A binder at this site had to cover a largely helical surface on which leucine, methionine and tyrosine side chains lay beside several carboxylates. Nonpolar groups generally favor burial, whereas burying a carboxylate is costly unless it gains a polar partner. The target was a HEPN domain-containing protein from Acidianus, and the binder was a nanobody, numbered sequentially along its chain. All structures and outcomes described here are model predictions, unverified by experiment.

Target sequence: MMLIRTSAEIYLEEADEFLNKGDLVDACEKYYKAARESIILLAYKYNIHGDNIEDIVTKLAEILGDNIISYWAGASLLYTARKELDAELIKMYRQDVVELVNLANEKFNS

Starting nanobody: DVQLQASGGGSVQAGGSLRLSCVASQNISDLIMMGWYRQVPGSQRERVALIPPRHIFYAGSVEGRFTISRDNAKNSIYLQMNNLKPEDSAVYYCRAINSNAYWGQGTQVTVSS

A model of the two together, with the target as the first chain:
Amino acid sequence: MMLIRTSAEIYLEEADEFLNKGDLVDACEKYYKAARESIILLAYKYNIHGDNIEDIVTKLAEILGDNIISYWAGASLLYTARKELDAELIKMYRQDVVELVNLANEKFNS
Amino acid sequence: DVQLQASGGGSVQAGGSLRLSCVASQNISDLIMMGWYRQVPGSQRERVALIPPRHIFYAGSVEGRFTISRDNAKNSIYLQMNNLKPEDSAVYYCRAINSNAYWGQGTQVTVSS
């Protein structure tokens, strides 16, 4: 079995690089991209379709549990508030992005 | 665009309690984050407590003594401040964040030893 490194993992690494450099807005945007990519991978895995990503997240939660809604909310906060967040707050909400990336990796490789 | 009205400040002796309130002009369920900041003259505003959808934040200096809460039906957040210390004396500001940031007017808290 070949382990496939997901695009979501790559975006997460790039976001971490931006955060470490102090490029906070770029970090937030890339964290959001990692989270969004994770949702897309999960939707593909479970053959889920929706009108928008929030609709897809709702449907995925019915399969994978309500935590996915909470993780998506944290990732969405990073994007929406990206101009107002400092590194401390970004690191706090990064945890939600990591959960989504890990979930996508787990399900995609199983 | 979002108007915030803070109240509940006052003077208390050390060890006392106060409860701050902040009322928003729109449904707070539509705001990503609300919270409290405080400012002592000559210093920058510092974060005291934030109540987003997850991961409630408290500054280390207030953790265990202050509790932030929300009441969506009243479009309000609250800051219960217990075991107050003279170093908690400041002007307290309510803040709300969506794609923009909004500030309320300050309310003075004075804690005497």

Initially, the binder's Ile32, Met33, Leu50, Pro52, His55 and Phe57 lay against a patch that included target Leu77, Leu89, Met92 and Tyr93. Three binder arginines formed salt bridges: Arg47 with Asp86 and Glu88, Arg54 with Asp96, and Arg95 with Glu84. Each mutant was compared with the parent, the best design up to that point.

The first mutant modeled was F57G/A101E, and it appeared to impair binding. Binder Phe57 had rested on target Glu88 and Met92, and Ala101 on Glu84. The mutant could not be placed reliably, but loss of the ring or repulsion between two glutamates may have contributed.

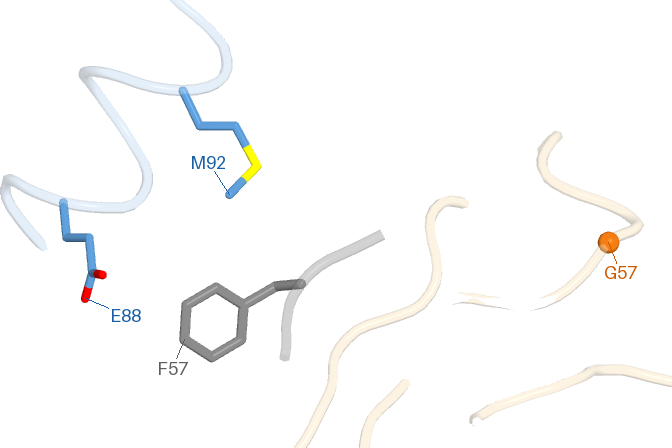
F57G overlaid on the parent's pose near target Glu88 and Met92, with the old side chain gray, the new one orange and target residues blue. These views use one predicted model apiece and draw its polar contacts as dashes; the discussion ignores those that don't recur across predictions.

As modeled, I97H/A101H was a loss for binding. Both original CDR3 residues had touched target Glu84, and no dependable pose emerged with the histidines. Two imidazole rings may have been difficult to accommodate there.

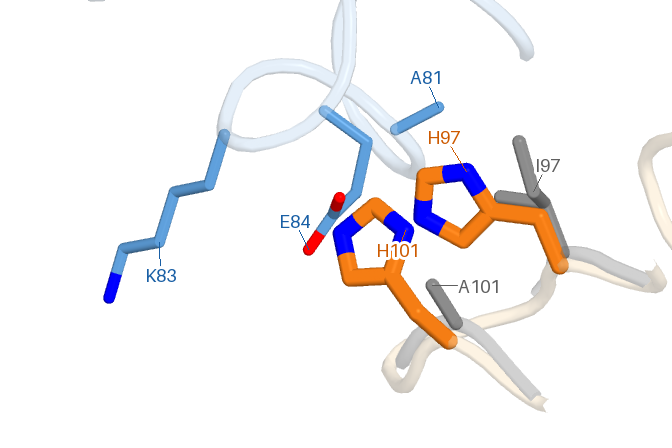
I97H/A101H overlaid on the parent's pose near target Ala81, Lys83 and Glu84.

In the prediction, S99G/A101G appeared neutral. Binder position 99 remained peripheral, near target Thr80, while Gly101 exchanged alanine's packing on Glu84 for a backbone hydrogen bond. Neither side chain seemed essential, and the parent was retained.

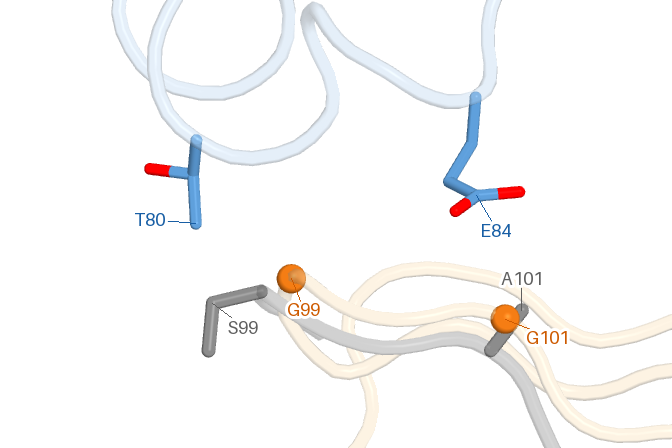
S99G/A101G beside target Thr80 and Glu84.

For I32L/P52Y, the predicted call was weaker binding. Binder Ile32 had contacted target Leu77 and Thr80, and Pro52 had lain against Tyr93. The mutant's placement was uncertain, possibly because tyrosine was too large to replace the compact proline.

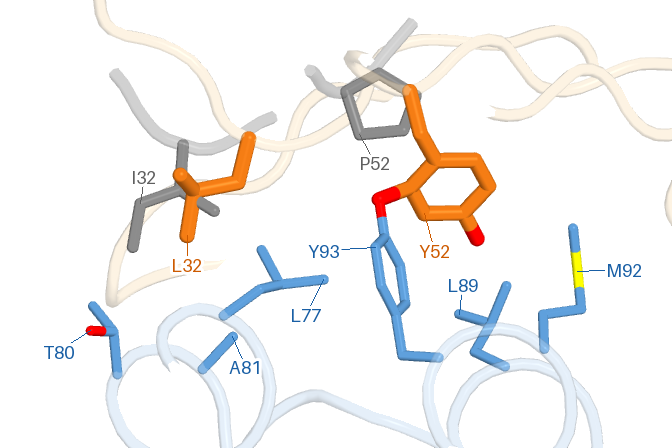
I32L/P52Y near target Leu77, Thr80 and Tyr93.

Modeled next was M33L/H55G, which appeared to enhance binding greatly. The nanobody shifted on the target. Binder position 33 moved from target Leu77 and Tyr93 to Glu84, and Gly55 only grazed Leu89 and Met92, whereas histidine had packed on Met92 and Tyr93 and hydrogen-bonded to Asp96.

In the binder's framework, Arg47 gave up its salt bridges and its Leu89 contact to bond with the backbone of target Glu84, which also gained a hydrogen bond from Tyr37. Binder Pro52 now reached Leu89. Removing the histidine may have allowed this new seating, although neither substitution was tested alone. This mutant became the parent.

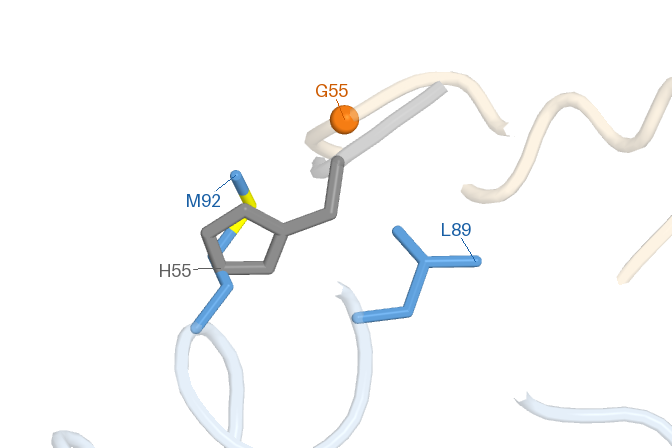
H55G near target Leu89 and Met92, with the earlier binder overlaid on the mutant's pose.

P53Y/F57S represented a predicted gain for binding. In CDR2, Pro53 had touched only target Leu77, whereas Tyr53 spread across Ala73, Leu77 and Tyr93 and hydrogen-bonded to the Gly74 backbone. Binder Ser57 kept phenylalanine's contact with target Leu89 and replaced packing on Asp86 with a hydrogen bond, a plausible match for a carboxylate. Binder Leu50 gained contact with Leu89 as Leu33 left Glu84. Both substitutions were carried into the new parent.

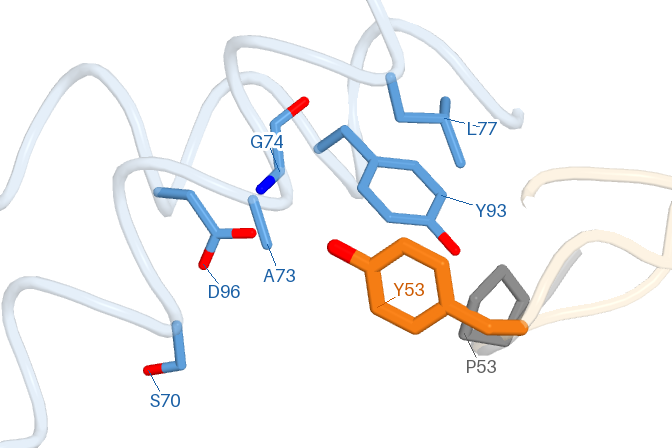
P53Y among target Ala73, Gly74, Leu77 and Tyr93.

According to the model, I97V/S99E left binding about the same. The smaller Val97 preserved the binder's packing on target Glu84, and position 99 had no persistent contact as serine or glutamate. The parent was kept.

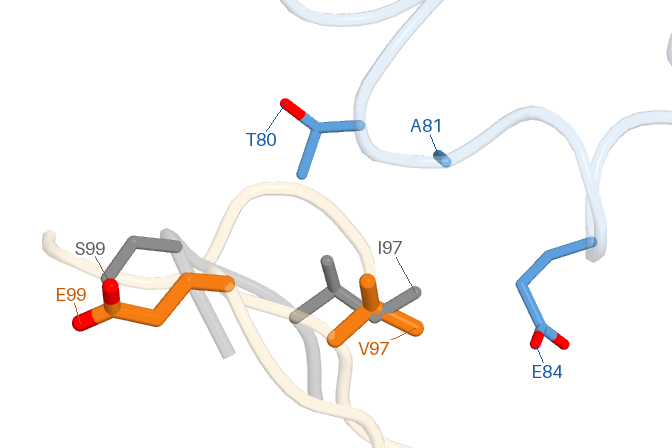
I97V/S99E near target Thr80, Ala81 and Glu84.

For G55N/I97H, the computed verdict was much weaker binding. Binder Gly55 had sat at the edge of target Leu89 and Met92, and Ile97 against Glu84. No reliable pose was obtained, so crowding at either position remained conjecture.

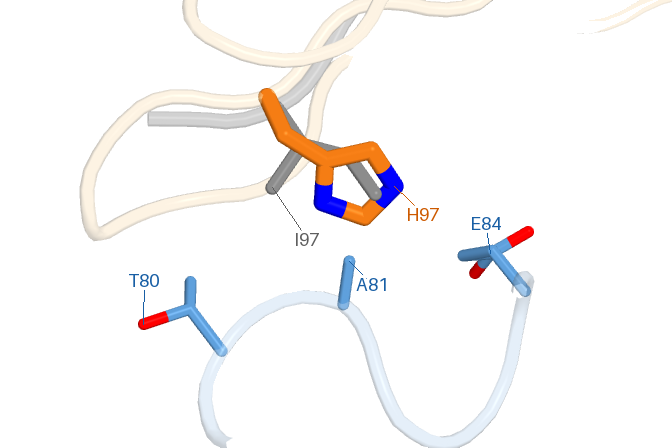
I97H overlaid on the parent's pose near target Thr80, Ala81 and Glu84.

When I56T/S99E was modeled, it appeared to leave binding unaffected. Binder Ile56 had only brushed target Glu88 and Leu89, Thr56 brushed Leu89, and Glu99 again found no lasting partner. Such marginal positions seemed to tolerate polar groups, and the parent stood.

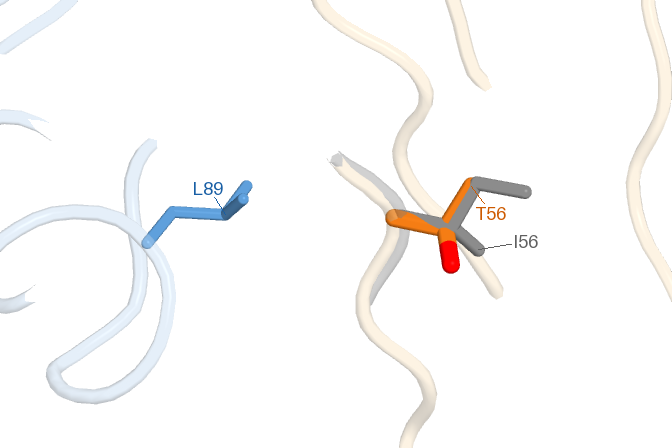
I56T beside target Leu89.

P52L/G55V amounted to a large predicted loss. Binder Pro52 had fitted against target Leu89 and Tyr93, with Gly55 nearby, and the mutant lacked a trustworthy pose. The branched side chains may have crowded the interface or altered a loop shape set by proline and glycine.

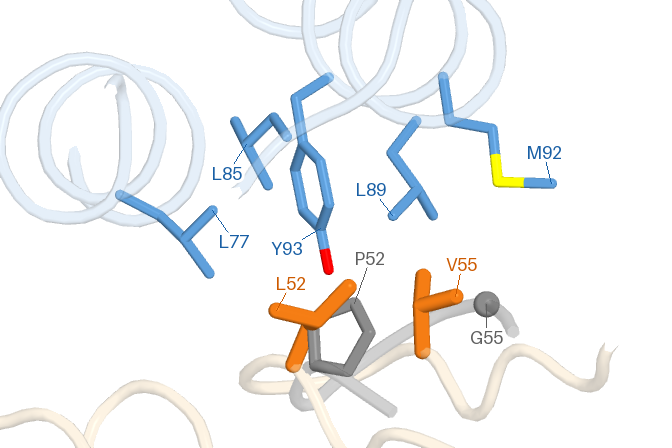
P52L/G55V near target Leu89, Met92 and Tyr93.

By the prediction, P52V/I56F appeared to compromise binding. Binder Val52 kept proline's contacts with target Leu89 and Tyr93 and added Leu77, Leu33 gained Ala81 and Glu84, and Phe56 stayed peripheral. These contacts did not explain the decline, which might have reflected the loss of proline's backbone restraint.

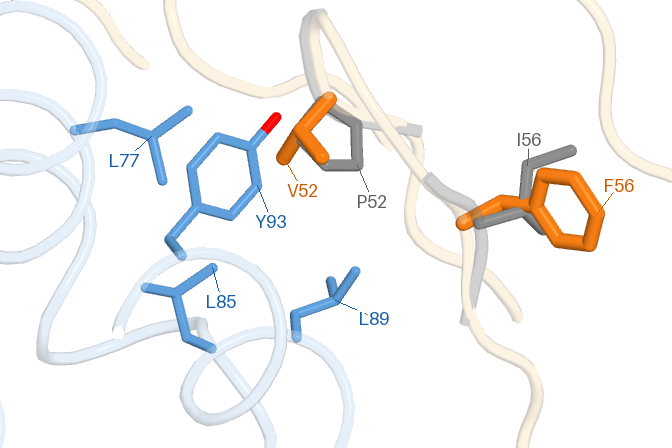
P52V/I56F near target Leu77, Leu89 and Tyr93.

The modeled call on P52L/R54V was far weaker binding. Binder Leu52 also added target Leu77 to its contacts. Val54 kept a backbone hydrogen bond to Tyr93 but lost arginine's packing on that residue, its bond to the Met92 backbone and its salt bridge with Asp96. Binder Tyr53 also lost its bond to Gly74. Extra packing, including some on target Glu84, apparently could not offset these losses.

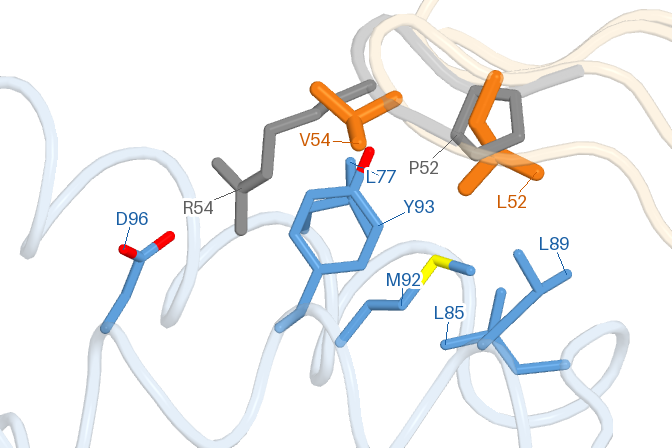
P52L/R54V near target Leu77, Met92, Tyr93 and Asp96.

The following mutant, Y53L/G55H, was modeled to impair binding severely. It removed the binder ring spanning target Ala73, Leu77 and Tyr93, and restored histidine near Leu89 and Met92. The pose was unresolved. Histidine had been accommodated in the starting orientation but may not have suited the shifted one.

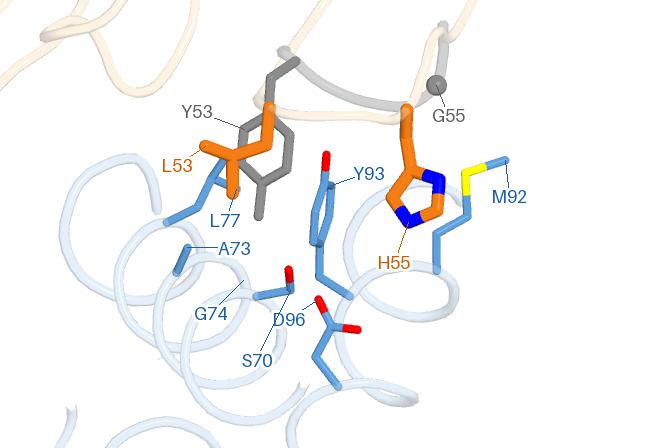
Y53L/G55H near target Leu77, Met92 and Tyr93.

As computed, Y53W/I97K was a loss for binding. Binder Trp53 covered the same three target residues as tyrosine but lacked the hydrogen bond to Gly74. Binder Lys97 packed on Thr80 instead of Glu84 and formed no salt bridge, despite its complementary charge. Either change could have been responsible.

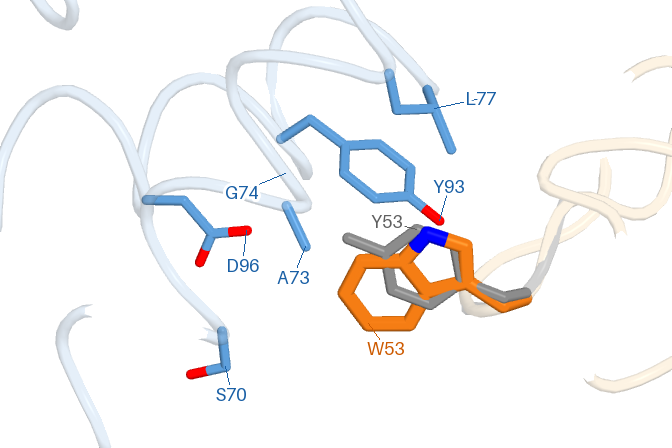
Y53W among target Ala73, Gly74, Leu77 and Tyr93.

In the model, I32L/R54E appeared to compromise binding sharply. Binder Leu32 preserved the contacts with target Leu77 and Thr80. Glu54 touched Met92 and kept the backbone bond to Tyr93, but replaced the salt bridge to Asp96 with a like charge. The charge reversal was therefore the more probable cause.

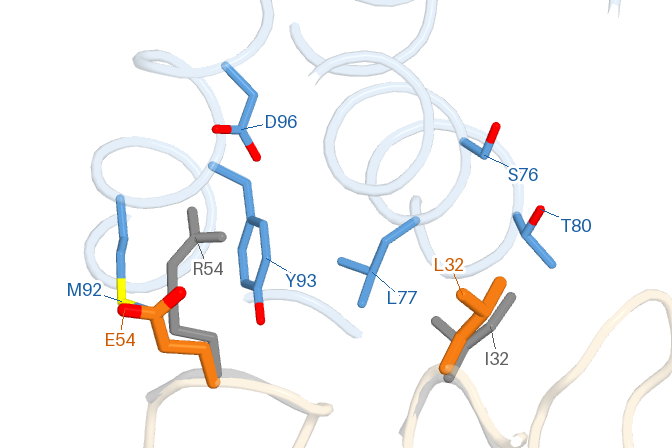
I32L/R54E near target Leu77, Thr80, Tyr93 and Asp96.

For Y53L/I56T, the predicted verdict was weaker binding. Binder Leu53 made only glancing contact with target Leu77 and Tyr93, losing Ala73 and the Gly74 hydrogen bond. Thr56 remained peripheral and had been tolerated earlier, which implicated the loss of tyrosine.

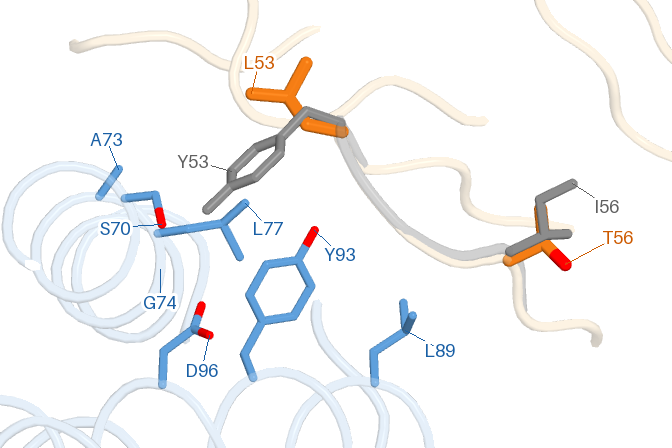
Y53L/I56T near target Ala73, Leu77, Leu89 and Tyr93.

Modeling of Y53L/A101G indicated impaired binding. Binder Leu53 again only skimmed target Leu77 and Tyr93, while position 101 had no sustained contact before or after. Leucine seemed too short to fill the space that tyrosine had occupied.

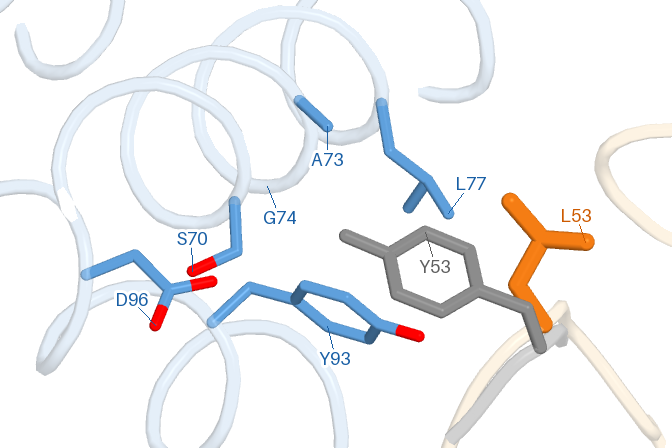
Y53L near target Ala73, Gly74, Leu77 and Tyr93.

The best design overall was M33L/P53Y/H55G/F57S, which had a confidently modeled interface and was predicted to bind far better than the starting nanobody.

Final nanobody: DVQLQASGGGSVQAGGSLRLSCVASQNISDLILMGWYRQVPGSQRERVALIPYRGISYAGSVEGRFTISRDNAKNSIYLQMNNLKPEDSAVYYCRAINSNAYWGQGTQVTVSS

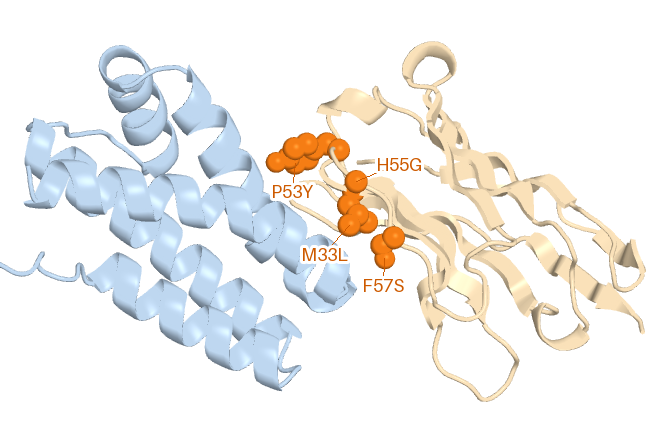
The final complex, with the target pale blue, the binder pale orange and the side chains that differ from the start shown as orange spheres.

The predictions favored a binder whose CDR2 combined close packing with specific polar bonds. Tyr53 supplied a ring for target Ala73, Leu77 and Tyr93 and a hydrogen bond to Gly74, while Arg54 supplied a long cation for Asp96. Compact Pro52, glycine at 55 and a small hydroxyl at 57, facing target Asp86, completed the loop. Aliphatic binder residues at 32 and 50 covered target Leu77 and Leu89. Target Glu84 was held by polar bonds from binder Tyr37, Arg47 and Arg95, with isoleucine or valine at 97 packed against it. Binder positions 56, 99 and 101 contributed little.

The predictions argued against leucine or tryptophan at binder position 53, valine or an acid at 54, replacing Pro52, restoring a side chain at 55, and histidine or lysine at 97. Because all substitutions were made in pairs, these individual preferences remained inferences.